Student: The site centres on an arginine in a helix of nucleoside-diphosphate kinase, with aromatic residues nearby. The binder is an antibody Fv.

Target: MADERTFIMVKPDGVQRGLVGEVIKRFEQRGYKLVGMKLMVASDALLKEHYKEHVNKPFFSGLARYMSSGPVVPMVFEGFNVSLLIHYS

Starting design: VH: EVQLLESGGGLVQPGGSLRLSCAASGFTFSSSLMSWVRQAPGKGLEWVSAINTRRGTTYYADSVKGRFTISRDNSKNTLYLQMNSLRAEDTAVYYCAKQGFFFDYWGQGTLVTVSS VL: DIQMTQSPSSLSASVGDRVTITCRASQSVDNYLNWYQQKPGKAPKLLIYAASNLRSGVPSRFSGSGSGTDFTLTISSLQPEDFATYYCQQDLEVDSTTFGQGTKVEIK

Here is the predicted structure of the unmutated complex.
């Protein structure tokens, strides 16, 4: 019965391609509720926390450079079993 | 524990009608996209229809548009499929499924046979 | 609609074999591509979601790869319980989800 929350982020290339509205639409049509959103340039701290399971991997520095290359849109969605949604978008 | 239980399948003549039900539990039914997926004997999976929570927006595969109507009763946690003008090619096991970006929970299916 | 074409339609393999199944979309589905296993008389079971992510409880011999239009499911060392039919499925737009025609994996 209790719903979960998860963090989804539209990456810089998605923002540049104008896909923010499409991502929101895709999630809402499936019954997930948008409960938080911000347009921002990602800091190193945000990226280390968001990708904390990958911080020690060789690809992380390249990922961090890419993810800070322009604005991103972090979002929080609420729904059942939403933790798996982080891999979409 | 998520459970989906279909009922209402059976034998029906071409041109007939049948209403399938799916009782749901173990998740927030009223905020979930719910779907019907069917499988003809010995054949692959075919998405049939979906219904979301917002304004009851419904979606149909071309093969069933105008003949099938999906609906839901959130107070009873129940999904329905009204099937009218049935044809032999509608013969299949009909699965109720909870949909996100994948079908993560499926019922056991209910068999609909359309035959003279 | 987005057409999903699997190859091969069927294959015969022995326990221990490496098995590769491909799925091609008629237009890009980004990473909104899932893989299911189905045994006779049972509902399908999700194996892989978002192209490459293993569902909890699925053995690590299963892996998925690809993005856009070309996707692959690999079973690194086929086991007796893996003889089943496998489906890819795209779920990009809620009004047009489609499955591939299936790939039956049989004992040689």
């Amino acid at each position: 019965m209790a719903d979960e929350r998860t963090f989804i982020m539209v990456k810089p290339d998605g923002v540049q391609r104008g896909l923010v509205g499409e991502v929101i639409k895709r999630f809402e049509q499936r019954g997930y509720k948008l409960v938080g959103m911000k347009l921002m340039v990602a800091s190193d701290a945000l990226l280390k926390e968001h990708y904390k399971e990958h911080v020690n991997k060789p690809f992380f520095s390249g990922l961090a450079r890419y993810m800070s290359s322009g604005p991103v849109v972090p979002m929080v969605f609420e729904g059942f079993n939403v933790s798996l949604l982080i891999h979409y978008s | 524990e998520v459970q989906l239980l279909e009922s209402g399948g059976g034998l029906v003549q071409p041109g007939g009608s049948l209403r399938l039900s799916c009782a749901a539990s173990g998740f927030t039914f009223s905020s979930s996209l719910m779907s019907w997926v069917r499988q003809a004997p010995g054949k692959g999976l075919e998405w049939v229809s979906a219904i979301n929570t917002r304004r009851g927006t419904t979606y149909y595969a071309d093969s069933v548009k105008g003949r099938f109507t999906i609906s839901r009763d959130n107070s009873k946690n129940t999904l329905y499929l009204q099937m009218n003008s049935l044809r032999a090619e509608d013969t299949a096991v009909y699965y109720c499924a909870k949909q996100g970006f994948f079908f993560d929970y499926w019922g056991q299916g209910t068999l609909v046979t359309v035959s003279s | 609609d987005i057409q999903m074409t699997q190859s091969p339609s069927s294959l015969s393999a022995s326990v221990g074999d490496r098995v590769t199944i491909t799925c091609r979309a008629s237009q890009s589905v980004d990473n909104y591509l899932n893989w299911y296993q189905q045994k006779p008389g049972k509902a399908p079971k999700l194996l892989i979601y978002a192209a490459s992510n293993l569902r909890s409880g699925v053995p690590s011999r299963f892996s998925g790869s690809g993005s856009g239009t070309d996707f692959t499911l690999t079973i690194s060392s086929l086991q007796p319980e893996d003889f089943a039919t496998y489906y890819c499925q795209q779920d990009l737009e809620v009004d047009s989800t489609t499955f591939g025609q299936g790939t039956k994996v049989e004992i040689k």

Tutor: That is Arg30, numbering sequentially along each chain. Binder residues carry HC or LC, for heavy or light chain, and all others are the target's. Every structure and outcome here is computed, not measured.

Student: Good or bad for binding: arginine in place of LC Tyr32, with asparagine in place of LC Asp91?

Tutor: Bad, the prediction says. In these light-chain loops, the tyrosine lies against Arg26 and Tyr88, and the aspartate forms a salt bridge with Arg30. The mutant puts a positive charge beside Arg26 and loses that bridge. Either could hurt, and the starting design stays.

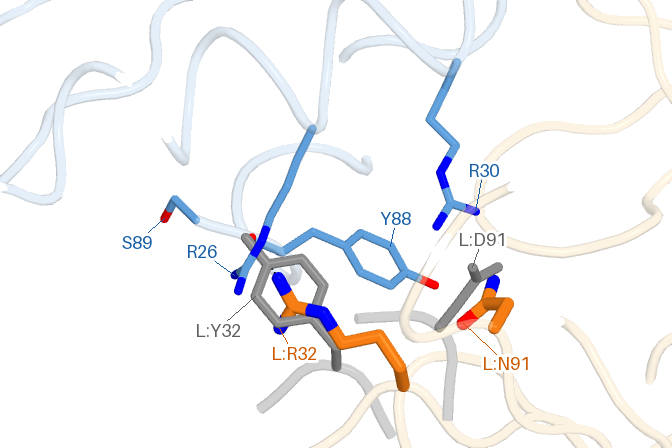
LC Arg32 and LC Asn91 near Arg26, Arg30 and Tyr88, with old side chains gray, new ones orange and target residues blue. These views use one predicted model apiece and draw its polar contacts as dashes; a bond that most other predictions lack is treated as absent in the text.

Student: Does leucine in place of HC Phe27 raise, lower or preserve binding?

Tutor: It raises predicted binding. This CDR-H1 residue mostly gives up its contact with Phe80, but hydrogen bonds appear elsewhere: HC Ser31 to the Gly31 backbone, HC Asn52 to the Glu28 backbone, and HC Asp104 to Asn81. The benefit may be indirect. This becomes the best design so far.

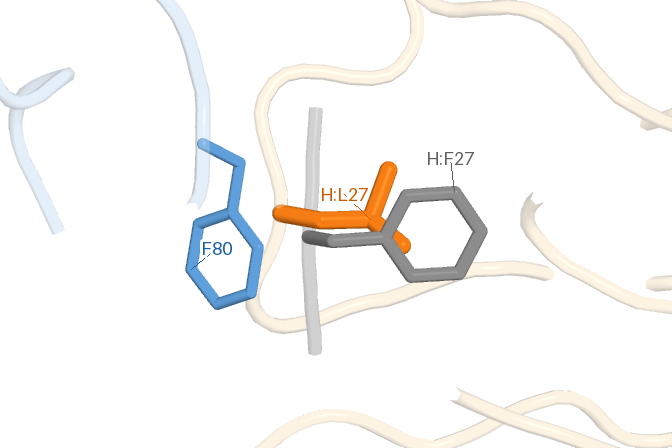
Leucine in place of HC Phe27, shown with Phe80.

Student: Is histidine in place of HC Gln99, with tryptophan in place of HC Gly100, bad news?

Tutor: Yes, modelled binding suffers. In CDR-H3, the glutamine only grazes Arg30, and the histidine finds no stable partner. The tryptophan trades glycine's backbone hydrogen bond to Arg30 for packing against Arg26, Phe27, Arg30 and Tyr32, and the binder shifts. Neither edit can be singled out, and both are dropped.

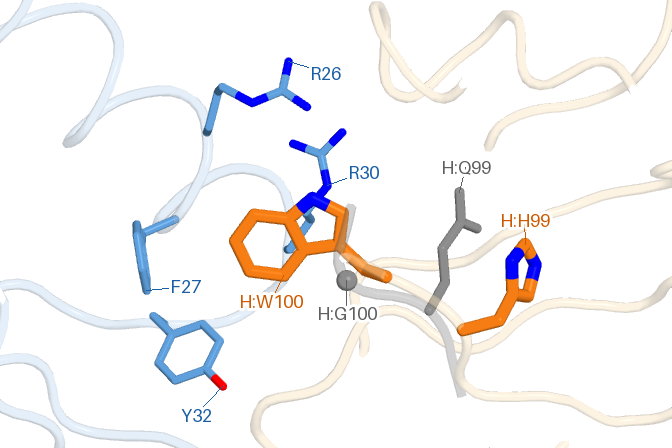
HC His99 and HC Trp100 with Arg26, Phe27, Arg30 and Tyr32, the old binder overlaid on the new pose.

Student: Is asparagine in place of HC Phe101 good or bad?

Tutor: Bad for predicted binding, so it is dropped. The CDR-H3 ring nestles among Phe27, Arg30, Leu85 and Tyr88. Asparagine makes hydrogen bonds with Arg30 and Tyr88 but leaves Phe27. This largely nonpolar spot seems to favor a big hydrophobic side chain.

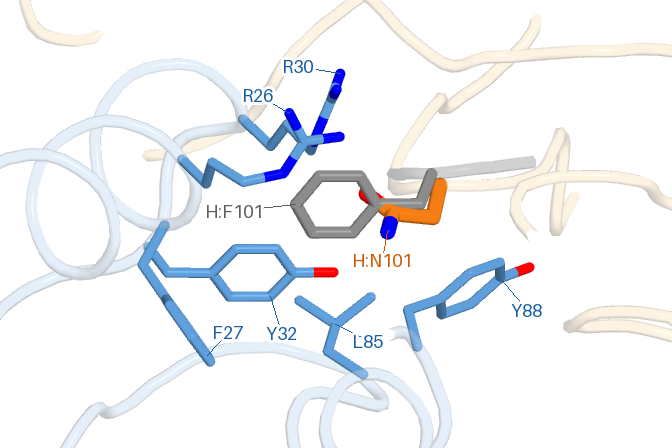
Asparagine in place of HC Phe101, among Phe27, Arg30, Leu85 and Tyr88.

Student: What does tyrosine in place of HC Phe102, with isoleucine in place of LC Tyr32, do to binding?

Tutor: It preserves it, by the prediction. Position 102 loses its packing on Leu84 and Tyr88 and just brushes Asn81. The isoleucine keeps Tyr88 but lets go of Arg26. The contacts don't explain why these losses are tolerated. Neither edit is kept.

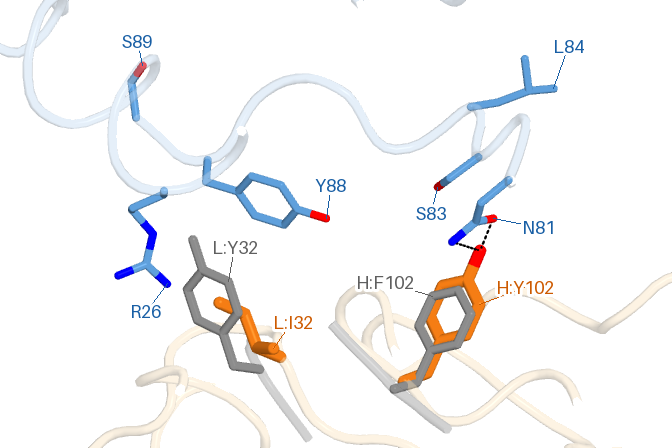
HC Tyr102 and LC Ile32 with Arg26, Asn81, Leu84 and Tyr88.

Student: Is serine in place of HC Gly100, with leucine in place of LC Ala50, bad news?

Tutor: No, the prediction is neutral. Serine keeps the backbone bond to Arg30 and adds contact with Tyr32, while the CDR-L2 leucine leaves Tyr88 and hardly reaches Leu85. Gains and losses may cancel, and the best design so far stands.

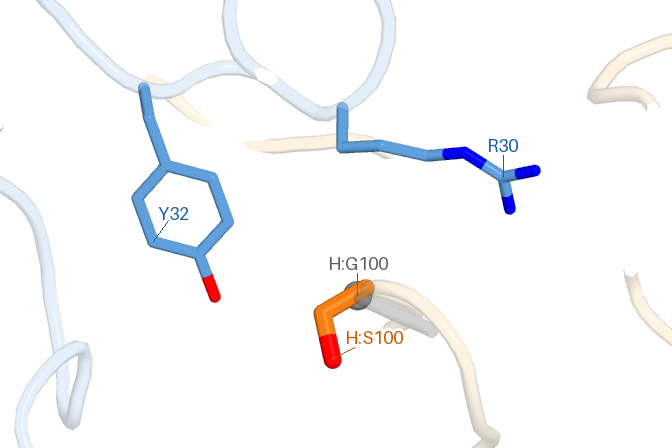
Serine in place of HC Gly100, beside Arg30 and Tyr32.

Student: Good or bad: threonine in place of HC Asp104?

Tutor: Neither, as modelled. This CDR-H3 position exchanges a hydrogen bond with Asn81 for packing on Phe80. The binder moves, and HC Phe102 also meets Phe80, but HC Phe101 loses Tyr88. It looks like an even trade and is not adopted.

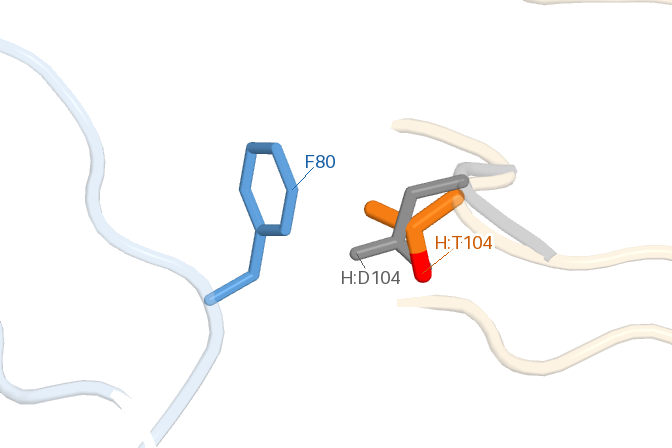
Threonine in place of HC Asp104 by Phe80, the old binder overlaid on the new pose.

Student: Does methionine in place of LC Tyr49 raise, lower or preserve binding?

Tutor: It is expected to preserve it. This framework tyrosine rests on Leu84, His87 and Tyr88, and methionine loses only His87. A flexible nonpolar chain apparently serves about as well, but the tyrosine stays.

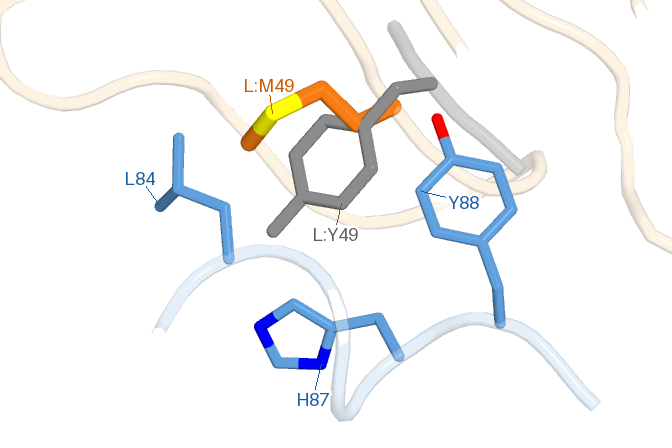
Methionine in place of LC Tyr49, with Leu84, His87 and Tyr88.

Student: Is glutamine in place of HC Asn52 bad news?

Tutor: No, predicted binding holds level. The CDR-H2 asparagine bonds to the backbones of Glu28 and Gln29. The longer amide keeps the Glu28 bond and leans on Gln29 as the pose adjusts. Either amide seems to suit, and asparagine is retained.

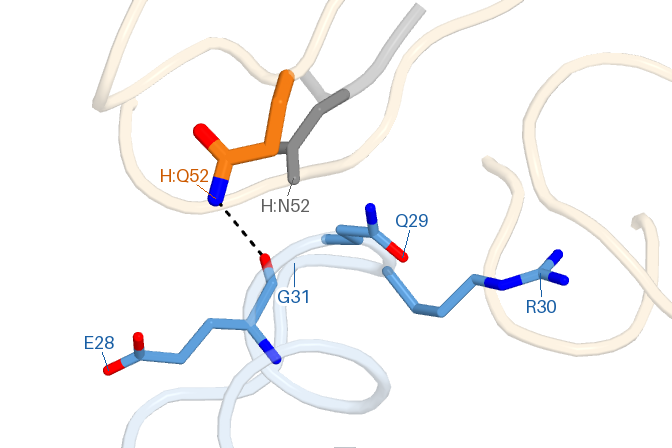
Glutamine in place of HC Asn52, beside Glu28 and Gln29.

Student: Good or bad: isoleucine in place of HC Phe101, with arginine in place of LC Asn34?

Tutor: Bad, in the prediction. Isoleucine keeps Phe27 and Arg30 and gains Arg26, but loses Leu85 and Tyr88. In CDR-L1, the asparagine skims Tyr88, while arginine holds nothing steadily. The binder shifts, and HC Gly100 loses its bond to Arg30. This fits a preference for the ring at 101, though the new charge could also be responsible. Both edits are dropped.

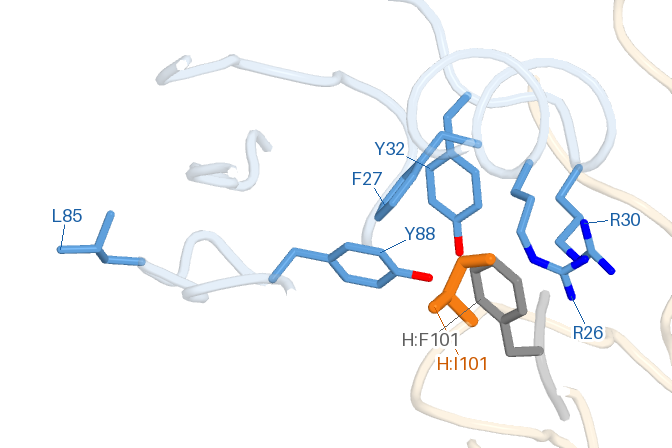
Isoleucine in place of HC Phe101, with Arg26, Phe27, Arg30, Leu85 and Tyr88.

Student: How does tyrosine in place of HC Leu27 affect binding?

Tutor: Computed binding is preserved. Leucine scarcely meets Phe80, and tyrosine has no lasting contact, so direct packing here seems unimportant. Why both fare better than phenylalanine is unclear. Leucine stays.

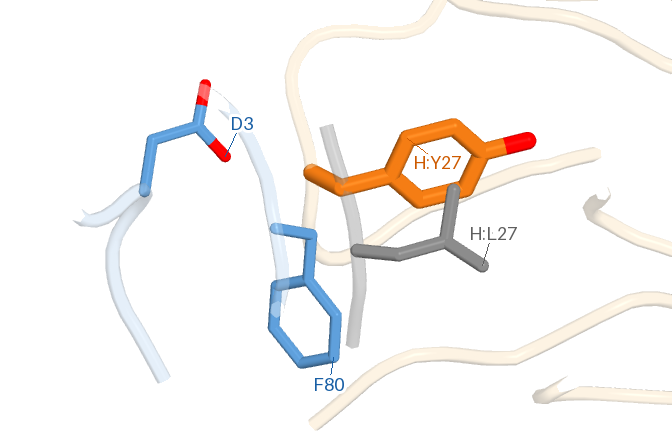
Tyrosine in place of HC Leu27, shown with Asp3 and Phe80.

Student: Is tryptophan in place of HC Gly100, with threonine in place of HC Asp104, bad news?

Tutor: No, good news: predicted binding rises. This time the tryptophan keeps the backbone bond to Arg30 while covering Tyr32, Gly79 and Phe80. The threonine swaps Asn81 for Phe80, and in the shifted pose HC Phe102 and LC Tyr49 gather on Phe80 too. Threonine alone is neutral, so the large ring probably contributes, though perhaps only with this partner. The pair joins HC Leu27 in the best design so far.

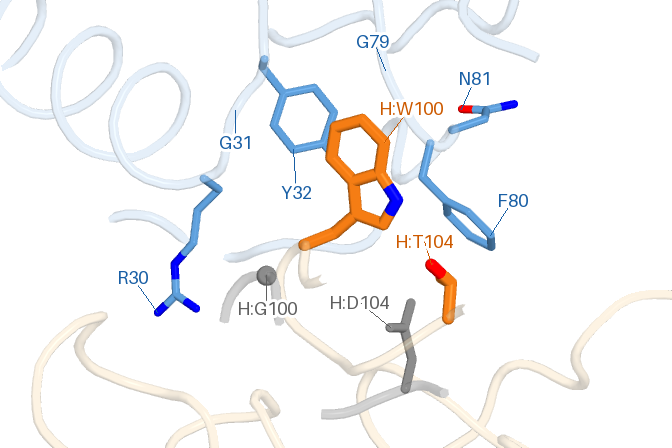
HC Trp100 and HC Thr104 with Arg30, Tyr32, Gly79, Phe80 and Asn81.

Student: Good or bad: histidine in place of HC Gln99, with isoleucine in place of LC Val94?

Tutor: Very bad, as predicted, and both are dropped. The contacts don't explain it: position 99 still grazes Arg30, and position 94, in CDR-L3, still lies against Gln29 and Arg30. Both mutants with HC His99 fare worse, which is suggestive, but it never appears alone.

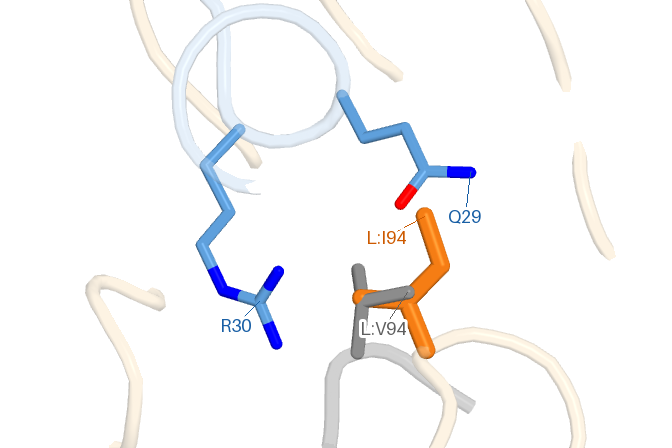
Isoleucine in place of LC Val94, beside Gln29 and Arg30.

Student: Does aspartate in place of HC Leu33 raise, lower or preserve binding?

Tutor: It lowers predicted binding sharply. The CDR-H1 leucine presses against Arg30. Aspartate might seem a natural partner for arginine, yet the mutant has no reliable placement on the target. Arg30 probably needs nonpolar cover on this side, so leucine stays.

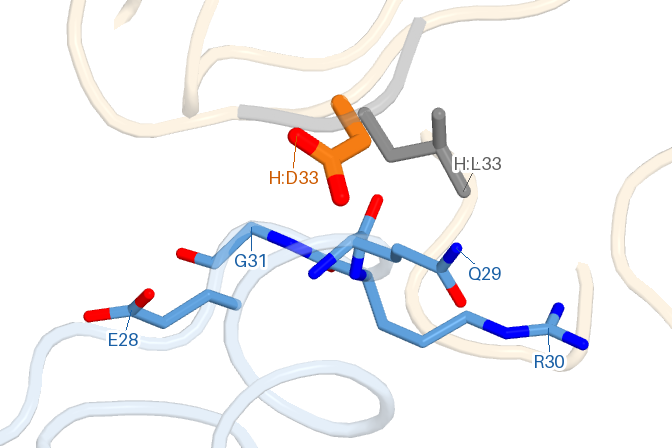
Aspartate in place of HC Leu33 near Glu28, Gln29 and Arg30, the mutant overlaid on the earlier design's pose.

Student: Is valine in place of HC Leu33, with aspartate in place of HC Asn52, bad news?

Tutor: Yes, modelled binding suffers greatly, and again the binding position is uncertain. Valine may be too short to cover Arg30. Aspartate cannot donate hydrogen bonds to the Glu28 and Gln29 backbone as asparagine can, and it may repel Glu28. Either could be the cause, and neither is kept.

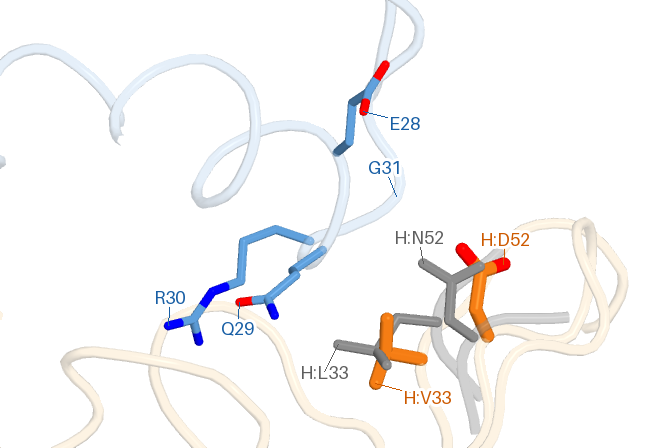
HC Val33 and HC Asp52 with Glu28, Gln29, Arg30 and Gly31.

Student: Which design is best overall?

Tutor: The one with HC Leu27, HC Trp100 and HC Thr104. It is predicted to be far better than the start, with moderate confidence in its interface.

Final design: VH: EVQLLESGGGLVQPGGSLRLSCAASGLTFSSSLMSWVRQAPGKGLEWVSAINTRRGTTYYADSVKGRFTISRDNSKNTLYLQMNSLRAEDTAVYYCAKQWFFFTYWGQGTLVTVSS VL: DIQMTQSPSSLSASVGDRVTITCRASQSVDNYLNWYQQKPGKAPKLLIYAASNLRSGVPSRFSGSGSGTDFTLTISSLQPEDFATYYCQQDLEVDSTTFGQGTKVEIK

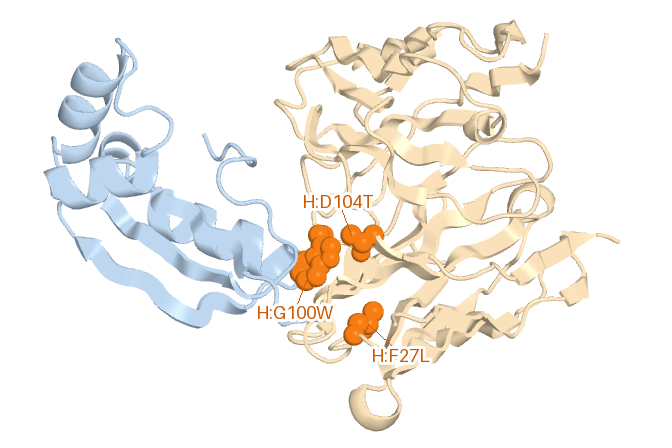
The final complex, target pale blue and binder pale orange, with side chains that differ from the start as orange spheres.

Student: So what does this target want?

Tutor: The predictions favor surrounding Arg30 with leucine at HC 33, phenylalanine at HC 101, a backbone hydrogen bond from HC 100 and an acidic partner at LC 91. They favor an amide at HC 52 for the Glu28 and Gln29 backbone, and tryptophan at HC 100 together with threonine at HC 104 around Phe80. LC 49 tolerates another hydrophobic side chain, and HC 27 takes leucine or tyrosine.

They disfavor aspartate at HC 33 and a small polar residue at HC 101. On weaker evidence, from paired edits, they also argue against histidine at HC 99, aspartate at HC 52, and arginine at LC 32 or LC 34, facing this already positive site.